# Designing a minibinder for the gamma subunit of dissimilatory sulfite reductase

Target, the gamma subunit of bacterial dissimilatory sulfite reductase: MPTFEVHGKCYAVDEDGFLEEPTLWNEDVAKDFAESEAIADLSPDHWKVINYIRNYYLQFGIAPMIRKVCKETGFKLNEIYKLFPSGPAKGACKLAGLPKPTGCV

Starting binder: SLEDRIVAVVEKYKAKGAVQAPLLDKLVDVFKANRASKKEVKRIVRNVVRRFRKDPDYAEVISYALFSLEEDEEYFANN

Co-folded model of the target and the binder:
């Protein structure tokens, strides 16, 4: 089983680095995964996106569409990509502890 | 053609293994440099997404180039 090791911790992840057990997510998991995405520090803007995505996932069981994320957070798509260089799926959703999204995010 | 240039950009960034953000920025810049209309961008994005359908991460970024251009009201003014 693939693992992500950081700071002496070991996380079970899928082939693309997404947290294998989404219910184990917390803010420290997000911080640890941010290092794998070359994000040195999670700013308030990062947390606004992460928390929106996480809350949506907890309520609906799926990732929000990217147009919904932009509308509800107030960030343009290019601003999402500046915050999360790997994009909304492999960046933001991964740091929010979602399983790998299928289809458009 | 512009479509061919877009394909070449995607292939180049894919070969480099680059993260999505630089590719998105480059795609947007190429469309803008060619002053592509909204209709032209939609057509090219559709065709190139279909071409990269077996590479869903890249198909996603290509489709997001259109979304990013739509958010720039200054670029598509009167389109």
């Amino acid at each position: 089983m693939p693992t992500f090791e950081v700071h002496g911790k070991c996380y079970a992840v899928d082939e693309d680095g997404f947290l294998e057990e989404p219910t184990l997510w917390n803010e420290d998991v997000a911080k640890d995964f941010a290092e794998s995405e070359a994000i040195a520090d999670l700013s308030p803007d990062h947390w606004k996106v992460i928390n929106y995505i996480r809350n949506y996932y907890l309520q609906f069981g799926i990732a929000p569409m990217i147009r919904k994320v932009c509308k509800e957070t107030g960030f343009k798509l290019n601003e999402i990509y500046k915050l999360f260089p790997s994009g909304p799926a492999k960046g933001a959703c991964k740091l929010a502890g979602l399983p790998k999204p299928t289809g458009c995010v | 053609s512009l479509e061919d240039r877009i394909v070449a950009v995607v292939e180049k960034y894919k070969a480099k293994g680059a993260v999505q953000a630089p590719l998105l920025d480059k795609l947007v810049d190429v469309f803008k440099a060619n002053r592509a209309s909204k209709k032209e961008v939609k057509r090219i994005v559709r065709n190139v997404v279909r071409r990269f359908r077996k590479d869903p991460d890249y198909a996603e970024v290509i489709s997001y180039a259109l979304f990013s251009l739509e958010e720039d009201e200054e670029y598509f003014a009167n389109n």

All structures and binding outcomes here are computed predictions, not measurements.

## The binder's second and fourth helices

Trial 1. Does changing alanine 21 to phenylalanine, leucine 24 to methionine and glutamate 71 to leucine improve the fit? In the starting binder, our initial reference, Ala21 touches target Tyr81 and Pro85, Leu24 touches Tyr81, and Glu71 meets target Lys76 and Leu77.

Result: No, predicted binding worsens. No reliable bound structure emerges, so the cause is unclear.

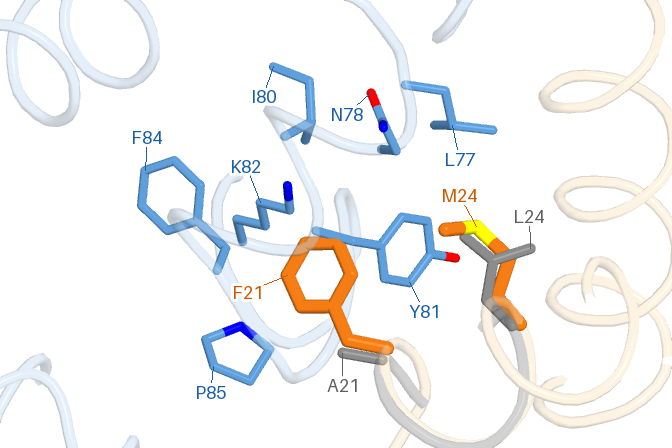
Alanine 21 to phenylalanine and leucine 24 to methionine, overlaid on the reference pose near target Tyr81 and Pro85, with old side chains gray, new ones orange and target residues blue. These views use one predicted model apiece and draw its polar contacts as dashes; a bond that most other predictions lack is treated as absent in the text.

Trial 2. How does the binder compare with the reference after changing glutamate 70 to aspartate and glutamate 71 to tyrosine? Glu70 forms a salt bridge with target Arg67, and Glu71 hydrogen-bonds to the backbone of target Leu77.

Result: It probably underperforms the reference. Its placement is uncertain, but the shorter aspartate may reach Arg67 less easily.

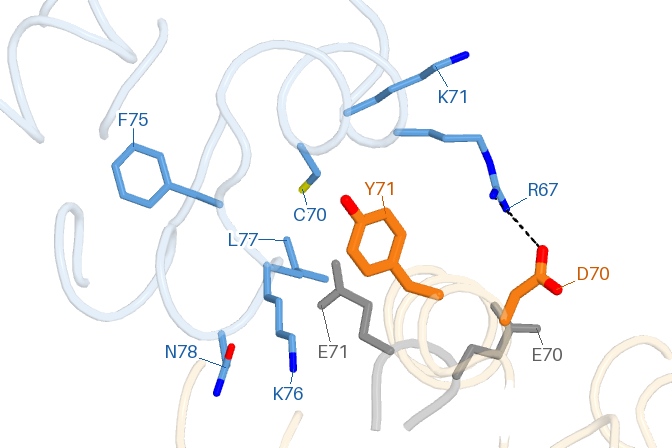
Glutamate 70 to aspartate and glutamate 71 to tyrosine, near target Arg67, Lys76 and Leu77.

Trial 3. How does changing glutamate 60 to glutamine and tyrosine 64 to aspartate alter recognition of the target? Glu60 only grazes the target, while Tyr64 rests against its Ile66, Leu77, Tyr81 and Pro88.

Result: Predicted recognition improves, and this variant becomes the reference. Gln60 meets target Val105, while Asp64 still touches Leu77 and Tyr81 and gains a hydrogen bond to the latter. A small acceptor may suit Tyr81 better than another ring, though either change could contribute.

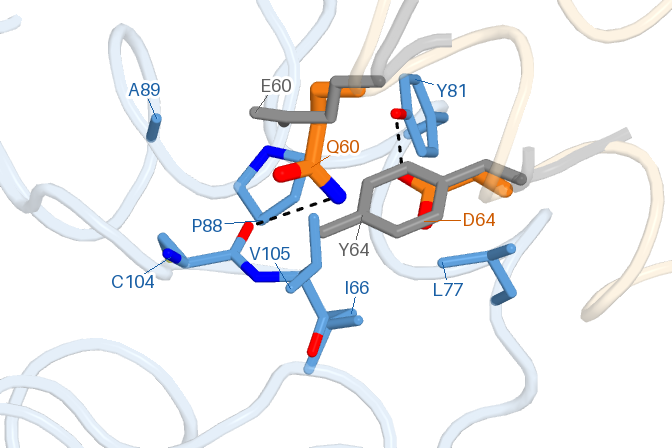
Glutamate 60 to glutamine and tyrosine 64 to aspartate, near target Leu77, Tyr81 and Val105.

## Around target Arg67, Leu77 and Tyr81

Trial 4. Does changing aspartate 64 to methionine and glutamate 71 to tryptophan improve complementarity? These acids hydrogen-bond to target Tyr81 and the Leu77 backbone, respectively.

Result: No, predicted binding worsens sharply. The binder cannot be placed reliably; the larger, greasier replacements may sacrifice both hydrogen bonds.

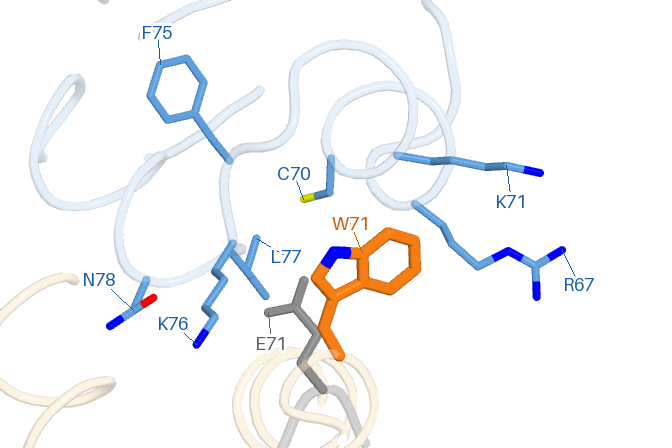
Glutamate 71 to tryptophan, near target Lys76 and Leu77.

Trial 5. How does the binder fare after changing leucine 24 to methionine, aspartate 64 to tyrosine and phenylalanine 67 to glutamine? Leu24 and Asp64 both touch target Tyr81, and Phe67 covers target Ile66, Arg67, Cys70 and Leu77.

Result: It probably falls far below the reference, and its position is unresolved. Restoring tyrosine may forfeit the aspartate's hydrogen bond, while polar glutamine may suit the largely hydrophobic patch poorly.

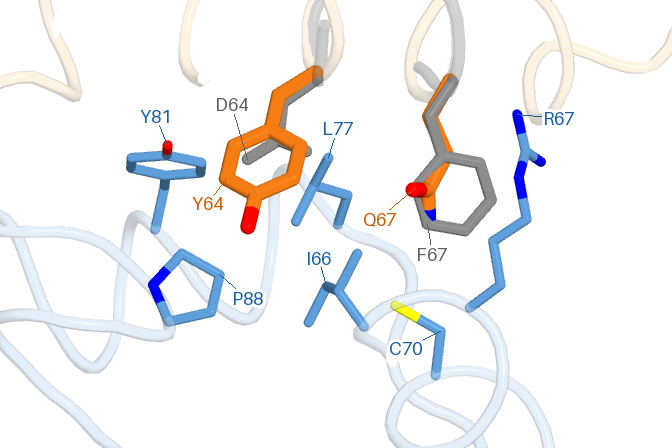
Aspartate 64 to tyrosine and phenylalanine 67 to glutamine, near target Ile66, Leu77 and Tyr81.

Trial 6. How does recognition respond to changing leucine 24 to valine, aspartate 64 to histidine and glutamate 70 to valine? The first two contact target Tyr81, and the third pairs with target Arg67.

Result: Predicted recognition worsens greatly, leaving no dependable complex. Valine cannot form the salt bridge, although the changes beside Tyr81 may matter as much.

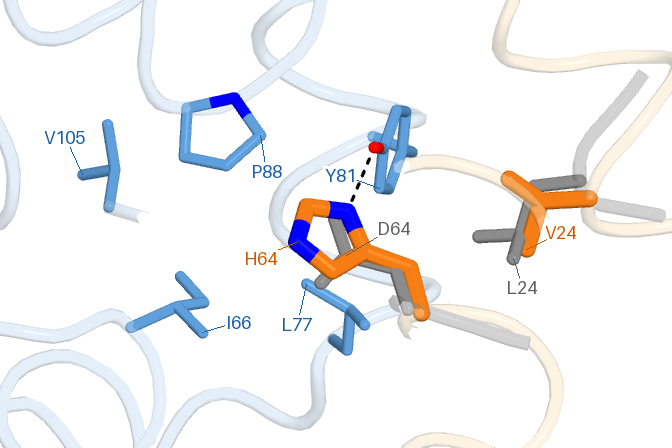
Leucine 24 to valine and aspartate 64 to histidine, near target Leu77 and Tyr81.

Trial 7. Does changing valine 9 to isoleucine and glutamate 71 to glutamine improve the fit? Val9, in the first helix, has no lasting target contact; Glu71 lies against target Lys76 and Leu77.

Result: No, predicted binding is essentially unchanged, and the reference stays. Ile9 also lacks a steady partner. Gln71 keeps the Lys76 contact and the hydrogen bond to the Leu77 backbone, suggesting that a negative charge is unnecessary here.

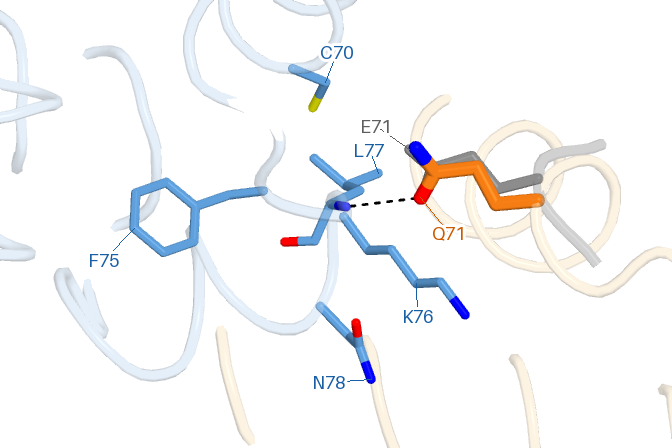
Glutamate 71 to glutamine, near target Lys76 and Leu77.

Trial 8. How does the binder compare after changing aspartate 57 to leucine, phenylalanine 67 to arginine and glutamate 71 to glycine? Asp57 forms a salt bridge with target Lys90, Phe67 touches the patch around target Arg67, and Glu71 bonds to target Leu77.

Result: It probably underperforms the reference by a wide margin. No trustworthy arrangement emerges, but losing two polar links and putting a positive charge beside Arg67 could all hurt.

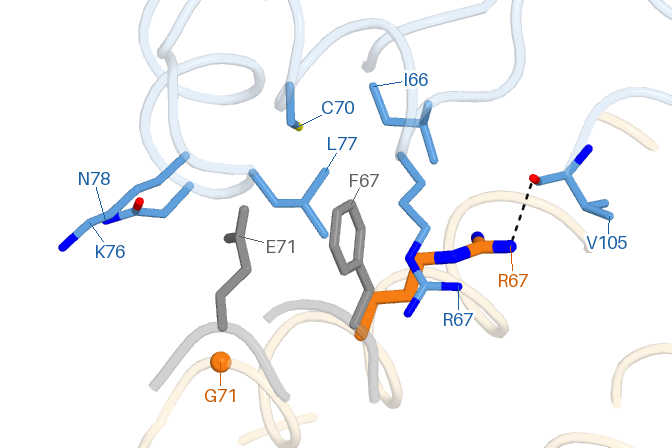
Phenylalanine 67 to arginine and glutamate 71 to glycine, near target Arg67 and Leu77.

Trial 9. How does changing aspartate 57 to lysine, phenylalanine 67 to tryptophan and glutamate 71 to phenylalanine alter recognition? The original residues' target partners include Lys90, Arg67 and Leu77, respectively.

Result: Predicted recognition is far worse, and the new contacts cannot be established. Lys57 might repel target Lys90, and the bulky rings might crowd the interface.

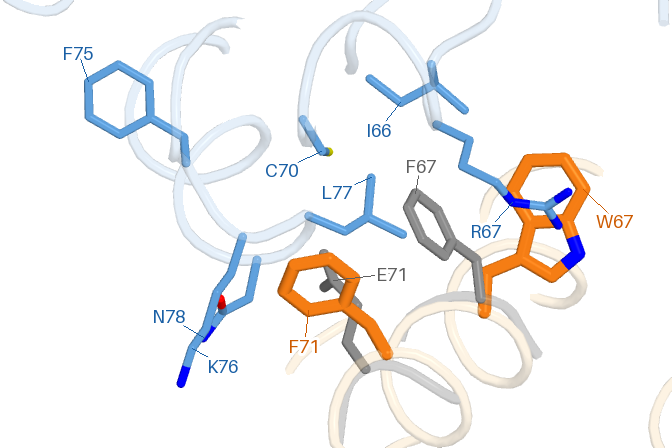
Phenylalanine 67 to tryptophan and glutamate 71 to phenylalanine, near target Cys70, Lys76 and Leu77.

## The target's Pro85 loop and Leu77 patch

Trial 10. Does changing valine 19 to threonine, glutamine 20 to aspartate and phenylalanine 67 to isoleucine improve complementarity? Val19, in a binder loop, touches target Pro85. Gln20 meets target Tyr81 and Ser86 and shares a backbone hydrogen bond with Pro85, while Phe67 covers the Leu77 patch.

Result: No, predicted binding worsens. Asp20 gains a salt bridge to target Lys90, but neither it nor Thr19 holds Pro85. Ile67 retains only target Arg67 and Leu77. The looser hold on the loop may outweigh the new charge pair.

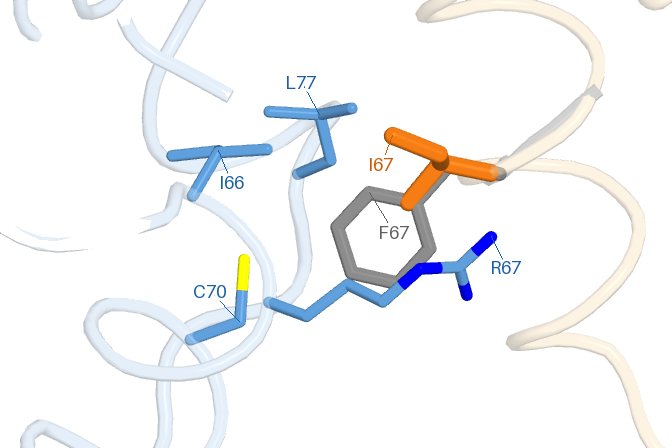
Phenylalanine 67 to isoleucine, near target Ile66, Arg67, Cys70 and Leu77.

Trial 11. How does the binder fare after changing alanine 21 to asparagine and phenylalanine 67 to tyrosine? Ala21 nestles against target Tyr81 and Pro85, and Phe67 against the Leu77 patch.

Result: It probably trails the reference badly, with no clear binding geometry. Both changes add bulk and polarity where the target may prefer compact hydrophobic groups.

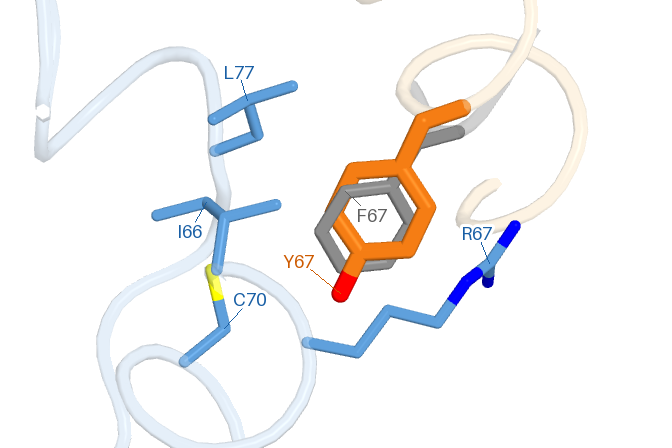
Phenylalanine 67 to tyrosine, near target Ile66, Cys70 and Leu77.

Trial 12. How does changing glutamine 20 to leucine, glutamine 60 to tyrosine and phenylalanine 67 to tryptophan affect recognition? These residues contact the target's Pro85 loop, Val105 and Leu77 patch, respectively.

Result: Predicted recognition deteriorates greatly. The larger rings may be hard to accommodate, but the structure is too uncertain to tell.

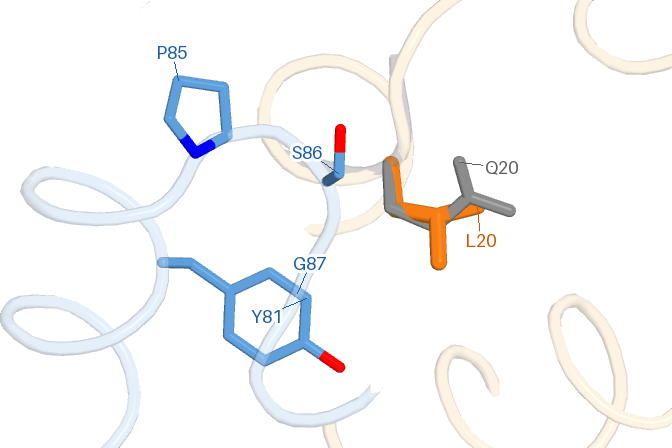
Glutamine 20 to leucine, near target Tyr81, Pro85 and Ser86.

Trial 13. Does changing phenylalanine 67 to isoleucine, serine 68 to valine and glutamate 71 to glutamine improve the fit? Phe67 and Glu71 both lean on target Leu77, which Ser68 merely brushes.

Result: Yes, predicted binding improves greatly, and all three changes enter the reference. Ile67 touches target Arg67 and Leu77, Val68 meets Leu77 and Asn78, and Gln71 keeps the Lys76 contact and the bond to the Leu77 backbone. Valine's added hydrophobic contact is a plausible cause, though it is not tested alone.

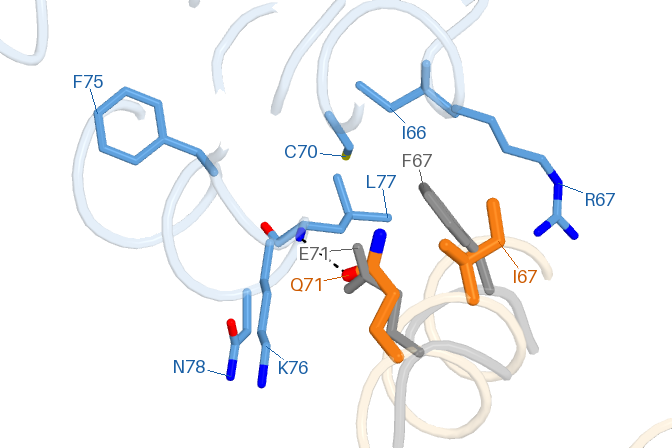
Phenylalanine 67 to isoleucine and glutamate 71 to glutamine, near target Arg67, Lys76 and Leu77.

## Around the binder's second helix

Trial 14. How does the binder compare after changing glutamine 20 to threonine and leucine 24 to tryptophan? Both touch target Tyr81, and Gln20 also engages target Pro85 and Ser86.

Result: It probably performs far below the reference. Trp24 contacts target Asn78 and Tyr81, but Thr20 scarcely reaches Pro85, and binder Ala21 loses its Tyr81 and Pro85 contacts, including a backbone hydrogen bond. The large ring may push this end of the helix away.

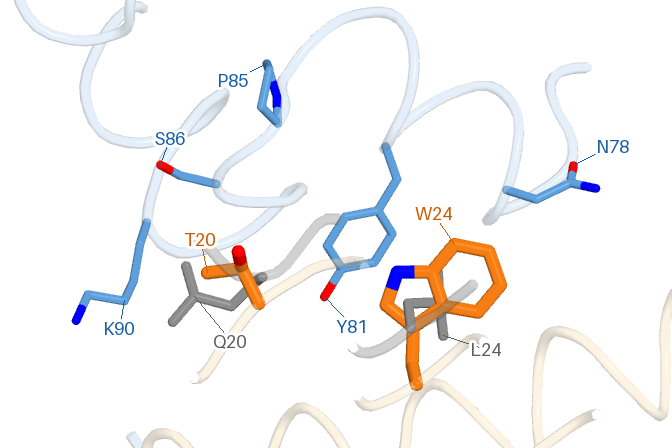
Glutamine 20 to threonine and leucine 24 to tryptophan, near target Asn78, Tyr81 and Pro85.

Trial 15. How does changing valine 19 to asparagine and glutamate 70 to phenylalanine alter recognition? Val19 rests on target Pro85, and Glu70 pairs with target Arg67.

Result: Predicted recognition worsens. Asn19 keeps Pro85 and adds a hydrogen bond to target Ser86, but Phe70 finds no steady partner. The lost salt bridge may cost more than the new bond returns.

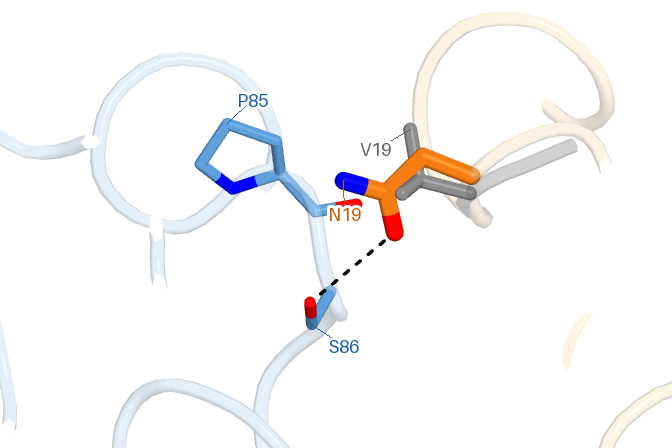
Valine 19 to asparagine, near target Pro85 and Ser86.

Trial 16. Does changing alanine 21 to isoleucine and glutamate 70 to asparagine improve complementarity? Ala21 touches target Tyr81 and bonds to the Pro85 backbone; Glu70 bridges to target Arg67.

Result: No, predicted binding is much worse. Ile21 still touches Tyr81 and Pro85, but both it and binder Gln20 lose their backbone bonds, and Gln20 leaves Tyr81. Asn70 makes no lasting contact. Crowding at the loop probably compounds the missing salt bridge.

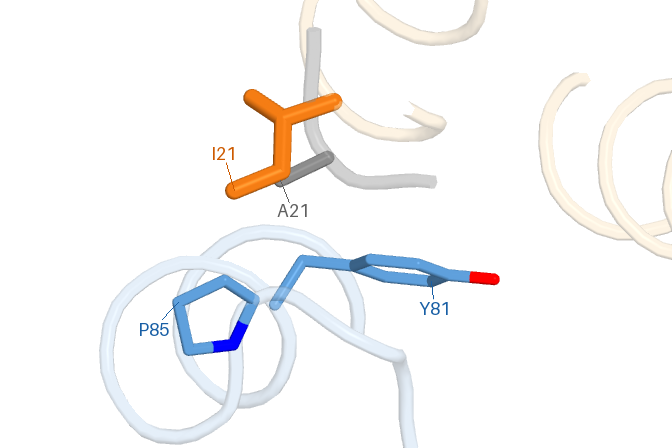
Alanine 21 to isoleucine, near target Tyr81 and Pro85.

Trial 17. How does the binder fare after changing aspartate 25 to phenylalanine, lysine 38 to arginine and glutamine 60 to glutamate? Neither Asp25 nor Lys38, the latter in the third helix, steadily contacts the target; Gln60 touches target Val105.

Result: It probably matches the reference, which is retained. Phe25 reaches target Asn78 and Lys82, while Arg38 stays unengaged. Glu60 gives up Val105, and binder Gln20 loses target Tyr81. Gains and losses may cancel, or each may matter little.

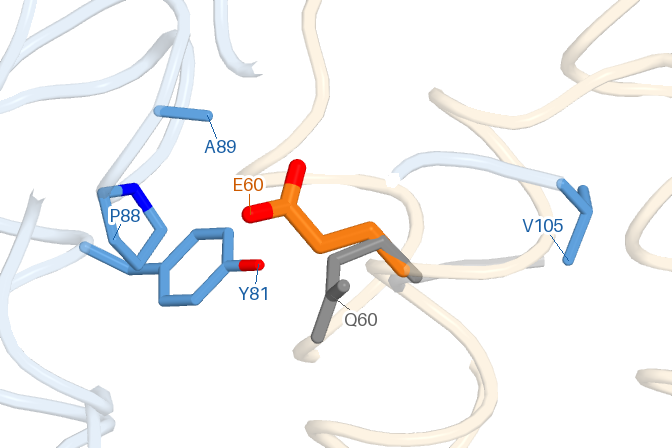
Glutamine 60 to glutamate, near target Tyr81, Pro88, Ala89 and Val105.

## The whole interface

The best design comes from trial 13 and is predicted to bind far better than the start. It carries glutamate 60 to glutamine, tyrosine 64 to aspartate, phenylalanine 67 to isoleucine, serine 68 to valine and glutamate 71 to glutamine.

Final binder: SLEDRIVAVVEKYKAKGAVQAPLLDKLVDVFKANRASKKEVKRIVRNVVRRFRKDPDYAQVISDALIVLEQDEEYFANN

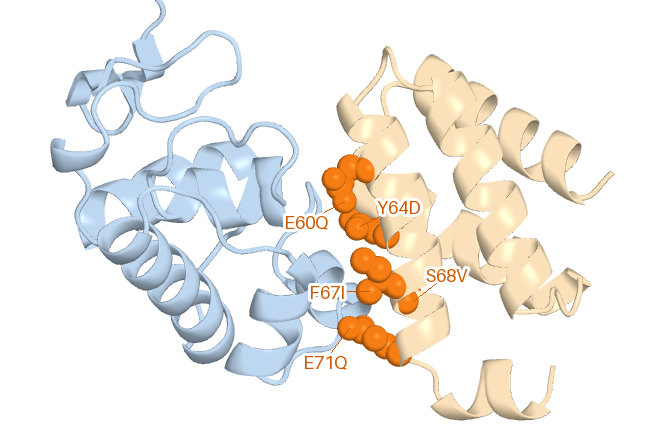
The final complex, with the target pale blue, the binder pale orange and side chains that differ from the start as orange spheres.

What does this target want from a binder? Because the changes come in groups, individual preferences are inferences. On the binder's fourth helix, the predictions favor branched hydrophobic residues at 67 and 68 against target Leu77, a small hydrogen-bond acceptor at 64 for target Tyr81, and glutamine or glutamate at 71 for the Leu77 backbone. They also favor keeping Asp57 and Glu70 opposite target Lys90 and Arg67.

Around the second helix, they favor Val19, Gln20, a small Ala21 and Leu24, which together hold target Tyr81 and Pro85 and allow backbone hydrogen bonds to the loop. They argue against extra bulk at 21, aromatic rings at 71, polar residues or tryptophan at 67, and new contacts bought at the expense of those backbone bonds or the salt bridges.